Side-chain replacements in an antibody Fv against a Weissella cibaria nucleotidyltransferase family protein

The starting design was an antibody Fv, with a heavy chain (HC) and a light chain (LC), modelled against a nucleotidyltransferase family protein from Weissella cibaria. Every structure and every effect on binding came from computation, and none was measured.

Target sequence: MIYAVSDIALKIAPIAKEFDVKKMILLGSYARGEATAESDIDFLYQHEGSKVKGLLSVERFRQALEQALGKRVDLISMESLDVAYNQEQRKFIVDGIQSNEEIVFGL

Starting design: VH: EVQLVESGAEVKKPGSSVKVSCKASGGTFSDYLFSWVRQAPGQGLEWMGRIFPEIDAARYAQKFQGRVTITADESTSTAYMELSSLRSEDTAVYYCARSPGDDEGGALDYWGQGTTVTVSS VL: QSALTQPASVSGSLGQSVTISCTGTRSDIVGYGYVSWYQQHPGKAPNLMIYDTNRASGVSNRFSGSKSGNTASLTISGLQAEDEADYYCSSLDLTARTVFGGGTKLTVL

This is the structural model for those sequences.
Amino acid sequence: MIYAVSDIALKIAPIAKEFDVKKMILLGSYARGEATAESDIDFLYQHEGSKVKGLLSVERFRQALEQALGKRVDLISMESLDVAYNQEQRKFIVDGIQSNEEIVFGL
Amino acid sequence: EVQLVESGAEVKKPGSSVKVSCKASGGTFSDYLFSWVRQAPGQGLEWMGRIFPEIDAARYAQKFQGRVTITADESTSTAYMELSSLRSEDTAVYYCARSPGDDEGGALDYWGQGTTVTVSS
Amino acid sequence: QSALTQPASVSGSLGQSVTISCTGTRSDIVGYGYVSWYQQHPGKAPNLMIYDTNRASGVSNRFSGSKSGNTASLTISGLQAEDEADYYCSSLDLTARTVFGGGTKLTVL
Repeated sequence: MIYAVSDIALKIAPIAKEFDVKKMILLGSYARGEATAESDIDFLYQHEGSKVKGLLSVERFRQALEQALGKRVDLISMESLDVAYNQEQRKFIVDGIQSNEEIVFGL
Repeated sequence: EVQLVESGAEVKKPGSSVKVSCKASGGTFSDYLFSWVRQAPGQGLEWMGRIFPEIDAARYAQKFQGRVTITADESTSTAYMELSSLRSEDTAVYYCARSPGDDEGGALDYWGQGTTVTVSS
Repeated sequence: QSALTQPASVSGSLGQSVTISCTGTRSDIVGYGYVSWYQQHPGKAPNLMIYDTNRASGVSNRFSGSKSGNTASLTISGLQAEDEADYYCSSLDLTARTVFGGGTKLTVL
């Protein structure tokens, strides 16, 4: 099964609210429209202000998303990209990750 | 008192598997993540993977994907690491170590004593 | 080729200070996490010394951690003979997998 982006957004909204995550951005093959039935779903999420506080919470959040979507999920915090790099360095490091960003949840 | 006690040294032949145990005491087992880190003779530290026992969620270093399996048994407060298809370059000391689950950076605050695994024909 | 680069060795005299650097390369070394520092004496397990800029429980105030940009630093003041050991930095990569630096051998002269 290959989700449309709107279906992903609908399914993840209650999970993001449960974890007080204020923003999620779709990445990778789903964002590029290149997903297959075997494709993982990749997200950036806003860590700041969320209940995702540490590695246990990250694993719980990832599992909740996987249960809702029936697909493997990879997570990258938005703050880890921003803190590590200024805008120029971010461009060099994340070109393969953020080539086709799509906001799928926002407060 | 926090303590991680690993199983004893192993001598293995190439192509076989090894399973190392790590029994944890002190604190609540399900509040922690358990990592496996190895060190070949004269070499640095190499992270292999980790498990969060409460939800049975394991993650592995890409180098070991497909050869390593990390598991845990909450009833005995024990983590396990199994490495298959052993080669001579897998000769190393294998450490277990833990991180508090509420820690954001994965600091390994307590370590086992290390298990020497020797792979030779 | 570690994502975290440390000098292979550093040295300092008894009573002096030494600083060991840990620099990220292509990987994000500071994400929402931090850099940790470990001391390892020969034949023994590593021991956590610093997480971010905090000392682990029981660690002497002679050890301090700092960070600037993509570089974390471990500073050891008032060097003593027992400080002679290997030192490793560690952080998470962007996918929250642990990475170790290559290690630094500290020699106390």

Numbering runs sequentially along each chain, and residues without an HC or LC label belong to the target.

The HC lay along a target helix. HC L33 and HC F52 rested on L55 and L56 respectively, while the CDR-H3 backbone hydrogen-bonded to the backbone of those leucines. HC I55 covered E59, R60 and Q63. Salt bridges joined HC R50 to E59, HC E54 to R60 and HC R59 to D74. The LC lay against V58, S77, S80, L81 and V83. This design was the first baseline, the running best on which each trial was built and against which it was judged.

Trial 1. The replacement was G to A at HC position 101, in CDR-H3, where the glycine shared a backbone hydrogen bond with L56. The variant was predicted to bind more tightly and became the baseline. Alanine kept the bond and also packed against L56, so its methyl group probably added useful hydrophobic contact. Elsewhere, HC F52 gained L55 and E59, HC I55 traded Q63 for L56, and HC R50 lost its salt bridge.

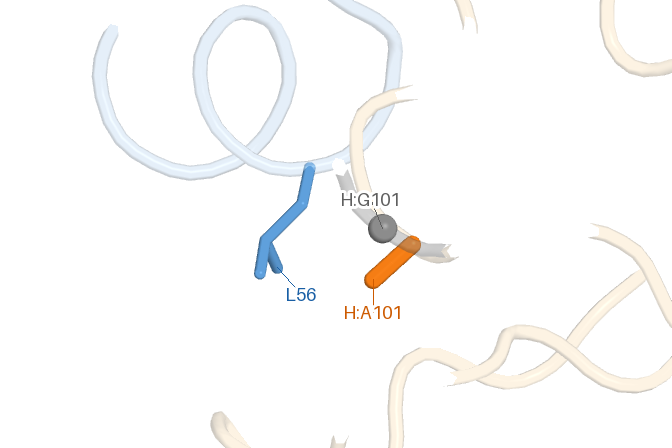
G (gray) to A (orange) at HC position 101, with target L56 in blue. Each close-up shows one of several predicted models, with close polar atoms joined by dashes; the text counts only contacts that most of the models share.

Trial 2. Y to P at LC position 34 replaced a CDR-L1 tyrosine that had no lasting contact with the target. Predicted binding stayed about the same, and the baseline was kept. Proline made no lasting contact either, although LC I29 reached Y85. The ring apparently contributed little to the interface.

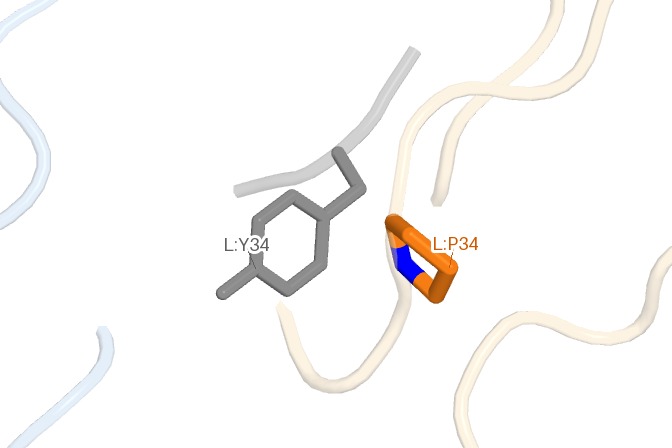
Y to P at LC position 34, with no target residue near enough to draw.

Trial 3. E to R at HC position 104, in CDR-H3, came with T to I at LC position 95, in CDR-L3. The glutamate had grazed H47, K53, G54 and L55, and the threonine had rested on D74. The pair was expected to make little difference and was not retained. Arginine packed against H47 and hydrogen-bonded to it, while isoleucine stayed on D74. The cost of taking polar groups out of water may have offset the new bond.

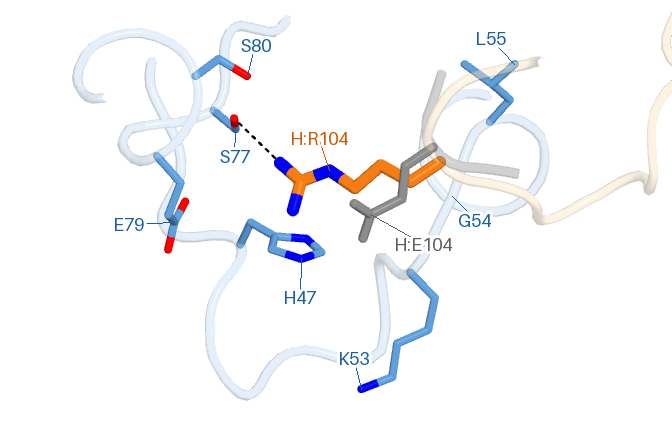
E to R at HC position 104, with target residues including H47, K53, G54 and L55.

Trial 4. F to N at HC position 52 changed a CDR-H2 residue that lay against L55, L56 and E59. This design was predicted to bind far more weakly and was discarded. It could not be placed reliably on the target, so its contacts were unknown. A small polar amide was probably a poor substitute for an aromatic ring over the leucines.

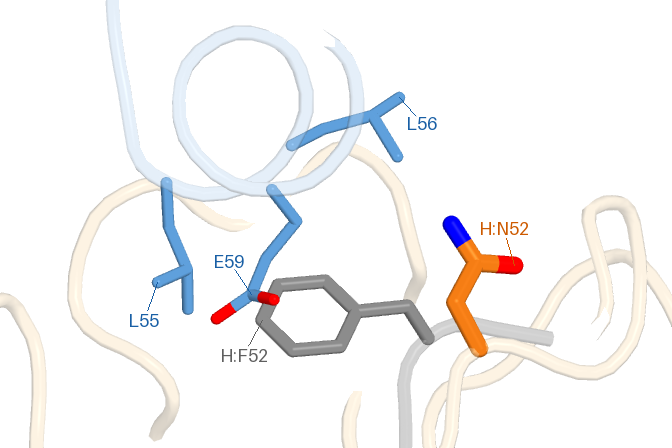
F to N at HC position 52, with target L55, L56 and E59.

Trial 5. In CDR-L3, L to W at LC position 94 enlarged a residue that, in the baseline, leaned on I76. The prediction was essentially unchanged, so leucine stayed. Tryptophan kept I76 and also reached I93, suggesting room for a larger hydrophobic group but little reward for it.

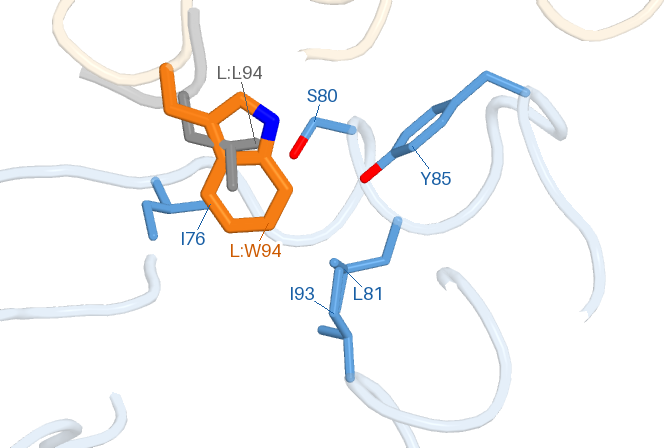
L to W at LC position 94, with target residues including I76, L81 and I93.

Trial 6. A to M at HC position 101 lengthened the residue that touched L56 and bonded to its backbone. It was expected neither to help nor to hurt, and alanine remained. Methionine preserved both interactions without finding another partner, so a methyl group seemed sufficient.

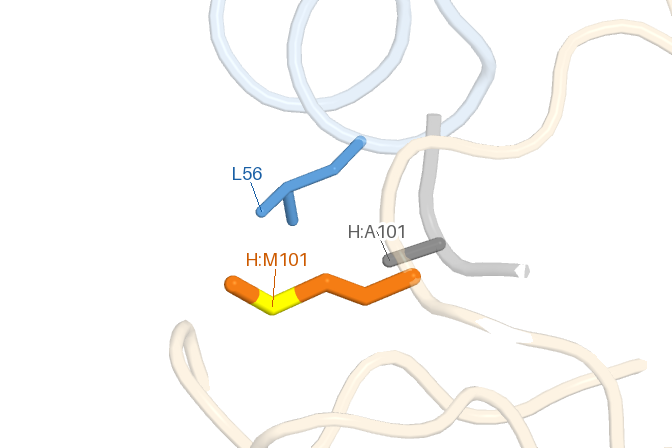
A to M at HC position 101, beside target L56.

Trial 7. A to Y at HC position 101 was paired with S to Y at LC position 91, in CDR-L3. The alanine had held L56, whereas the serine had no regular target partner. Together they were expected to hurt, and both were dropped. HC Y101 still touched L56 but lost the backbone hydrogen bond, and LC Y91 found no regular partner. The bulky HC ring may have disturbed the backbone pairing, though the paired trial could not assign the blame.

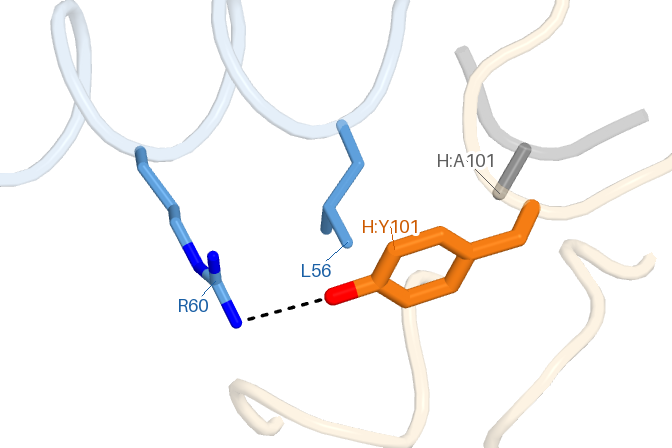
A to Y at HC position 101, with target L56 and R60.

Trial 8. E to Y at HC position 104 accompanied R to H at LC position 26, in CDR-L1. The glutamate had skimmed H47 and K53 through L55, and the arginine had brushed N86 and Q89. Predicted affinity hardly moved, and the baseline stood. Tyrosine lay against H47, K53 and G54 and hydrogen-bonded to H47 and the V52 backbone, while histidine made no stable contact. As in trial 3, extra contacts here brought no net benefit, although the accompanying replacement could have masked one.

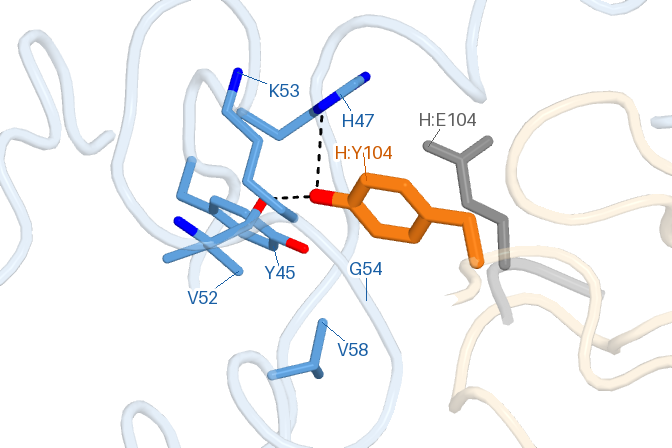
E to Y at HC position 104, with target residues including H47, V52, K53 and G54.

Trial 9. R to W at HC position 50 replaced a CDR-H2 arginine that by then only grazed L55. The variant was predicted to bind more weakly and was set aside. Tryptophan pressed on L55 and E59, but the Fv shifted: HC F52 lost E59, and HC I55 lost L56 and R60. The large ring probably disrupted more useful packing than it supplied.

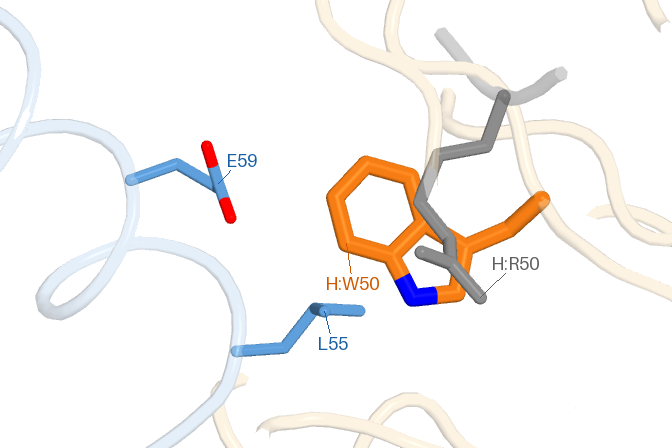
R to W at HC position 50, with target L55 and E59.

Trial 10. Also in CDR-H2, I to Y at HC position 55 altered a side chain seated on L56, E59 and R60. The replacement was expected to hurt, so isoleucine was kept. Tyrosine touched E59, R60 and Q63 and hydrogen-bonded to R60, but the Fv moved, and HC A101 and HC D103 lost their backbone bonds to L56 and L55. Those losses likely outweighed the new polar contacts.

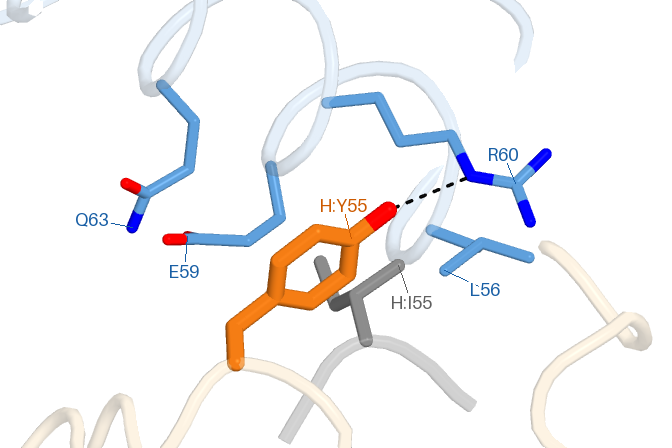
I to Y at HC position 55, with target L56, E59, R60 and Q63.

Trial 11. Y to P at LC position 32 replaced a CDR-L1 tyrosine that had only glancing contact with V83 in the baseline. Tighter binding was predicted, and the proline was carried forward. It packed against H47 and S77 as the Fv shifted, while HC E54 met L56 and HC E104 hydrogen-bonded to the G54 backbone. The compact, rigid residue may have shaped the loop for a closer fit.

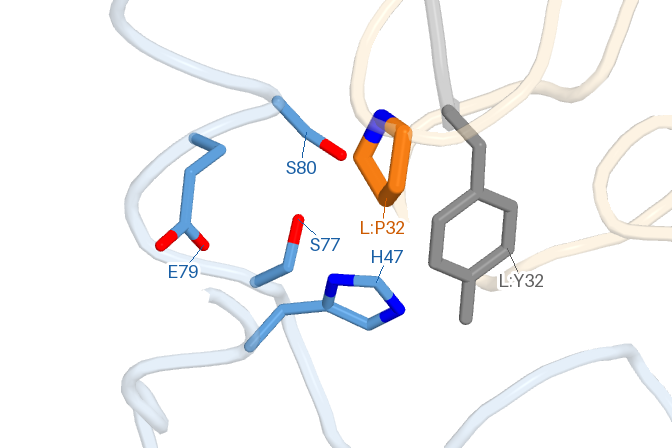
Y to P at LC position 32, with the old binder laid onto the new pose, near target H47, S77, E79 and S80.

Trial 12. V to M at LC position 30, in CDR-L1, was combined with A to Y at LC position 96, in CDR-L3. The valine had rested on V83, and the alanine had scarcely reached L55. The combination was expected to help and became the baseline. Methionine stayed on V83, while tyrosine packed against Y45, L55 and V58 and hydrogen-bonded to Y45. The HC contacts gained in trial 11 disappeared, and HC A57 met E59. Covering a hydrophobic patch with tyrosine was a plausible explanation, but neither replacement was tested alone.

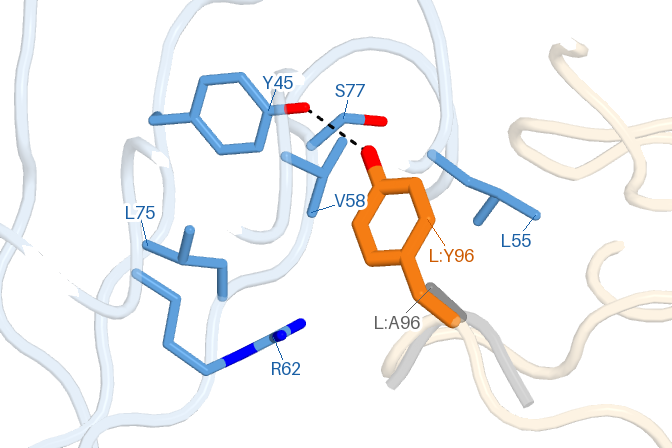
A to Y at LC position 96, with target residues including Y45, L55 and V58.

Trial 13. A to S at HC position 57 added a hydroxyl to a CDR-H2 residue touching E59. The expected effect was neutral, and alanine stayed. Serine kept the packing and hydrogen-bonded to E59, perhaps merely replacing a bond to water.

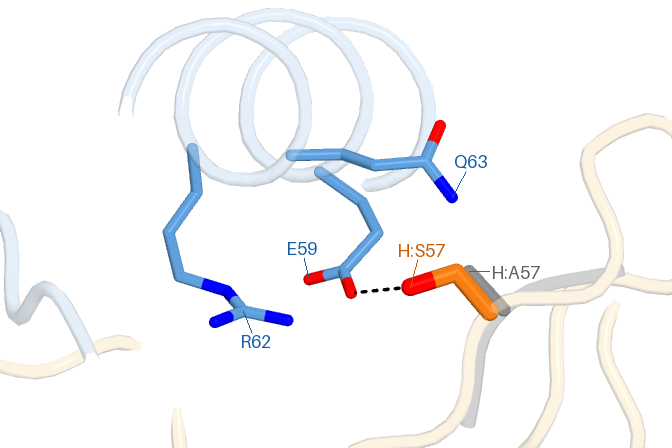
A to S at HC position 57, with target E59, R62 and Q63.

Trial 14. L to I at HC position 33, in CDR-H1, came with R to Y at HC position 59, in CDR-H2. The leucine had touched L55, and the arginine had formed a salt bridge with D74 while lying near the positive R62. Binding was predicted to be similar, so neither was adopted. Isoleucine kept L55, and tyrosine lay against R62 and hydrogen-bonded to D74. Relief of charge repulsion may have balanced the lost salt bridge.

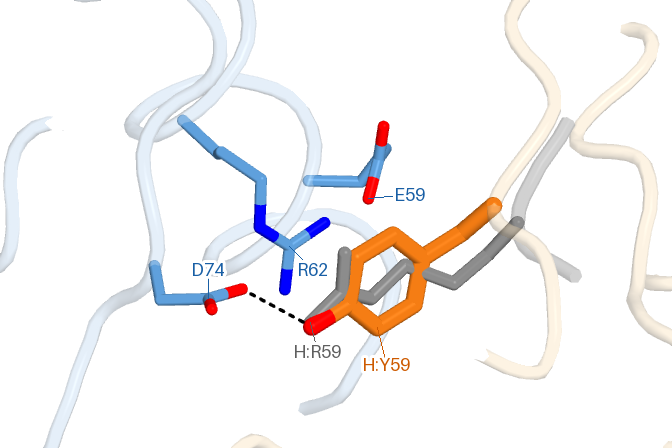
R to Y at HC position 59, with target E59, R62 and D74.

Trial 15. D to Y at HC position 56, in CDR-H2, joined D to S at HC position 102, in CDR-H3. The first aspartate had no persistent contact, and the second had brushed G54, L55 and L56. Weaker binding was predicted, and both aspartates were retained. Tyrosine found no persistent partner, serine only grazed K53 and G54, and LC L92 lost L55. These small changes did not clearly explain the result.

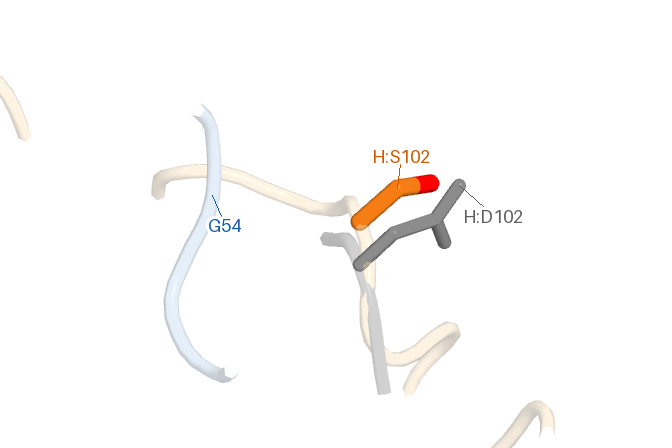
D to S at HC position 102, with target G54.

Trial 16. R to W at LC position 26 and S to F at LC position 27 changed neighbors in CDR-L1. The arginine by then lay along V83, A84 and Y85, while the serine had no consistent contact. The pair was expected to hurt severely and was rejected. Tryptophan kept only V83, phenylalanine met S80, and LC Y96 lost its packing against Y45. Adjacent bulky rings may have unsettled the LC's fit, though their separate effects were unknown.

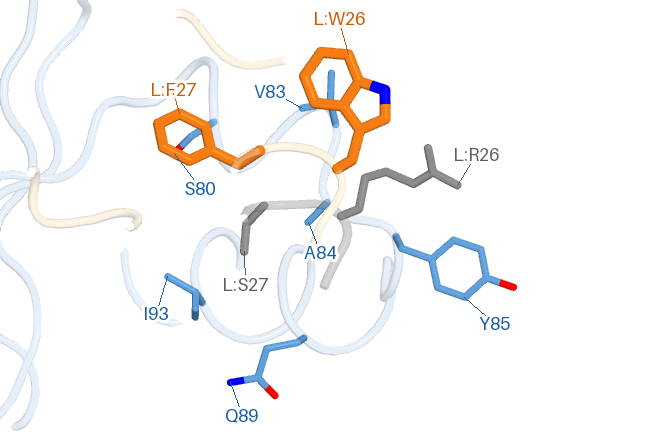
R to W at LC position 26 and S to F at LC position 27, with target residues including S80, V83, A84 and Y85.

The best design came from trial 12 and carried HC A101, LC M30, LC P32 and LC Y96. It was predicted to bind far more tightly than the start, and its interface was modelled with confidence.

Final design: VH: EVQLVESGAEVKKPGSSVKVSCKASGGTFSDYLFSWVRQAPGQGLEWMGRIFPEIDAARYAQKFQGRVTITADESTSTAYMELSSLRSEDTAVYYCARSPADDEGGALDYWGQGTTVTVSS VL: QSALTQPASVSGSLGQSVTISCTGTRSDIMGPGYVSWYQQHPGKAPNLMIYDTNRASGVSNRFSGSKSGNTASLTISGLQAEDEADYYCSSLDLTYRTVFGGGTKLTVL

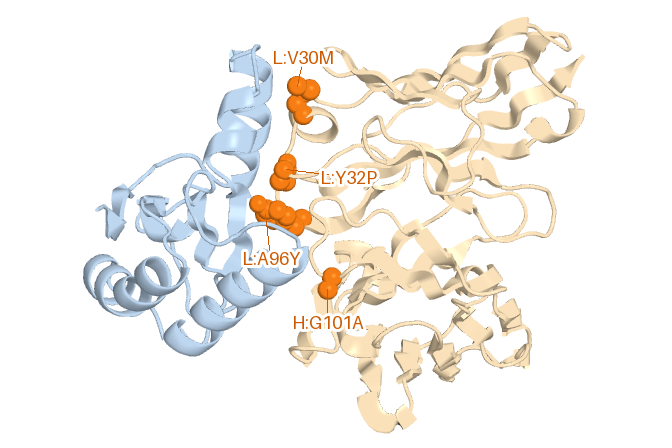
The final complex, with the target pale blue, the binder pale orange and side chains that differ from the start as orange spheres.

Overall, the predictions favored hydrophobic cover for the target helix around L55 and L56. That meant an aromatic ring at HC 52, aliphatic side chains at HC 33, HC 55 and LC 92, and backbone hydrogen bonds from HC 101 and HC 103, with alanine sufficient at HC 101. They also favored proline at LC 32 and, as a pair, tyrosine at LC 96 against Y45, L55 and V58 with methionine at LC 30 on V83. Extra hydrogen bonds to H47 or E59 brought no evident gain. The predictions argued against a small polar residue at HC 52 and large rings at HC 50 or HC 55. On the evidence of paired trials only, they also disfavored tyrosines at HC 101 and LC 91, aromatic rings at LC 26 and LC 27, and replacing the aspartates at HC 56 and HC 102.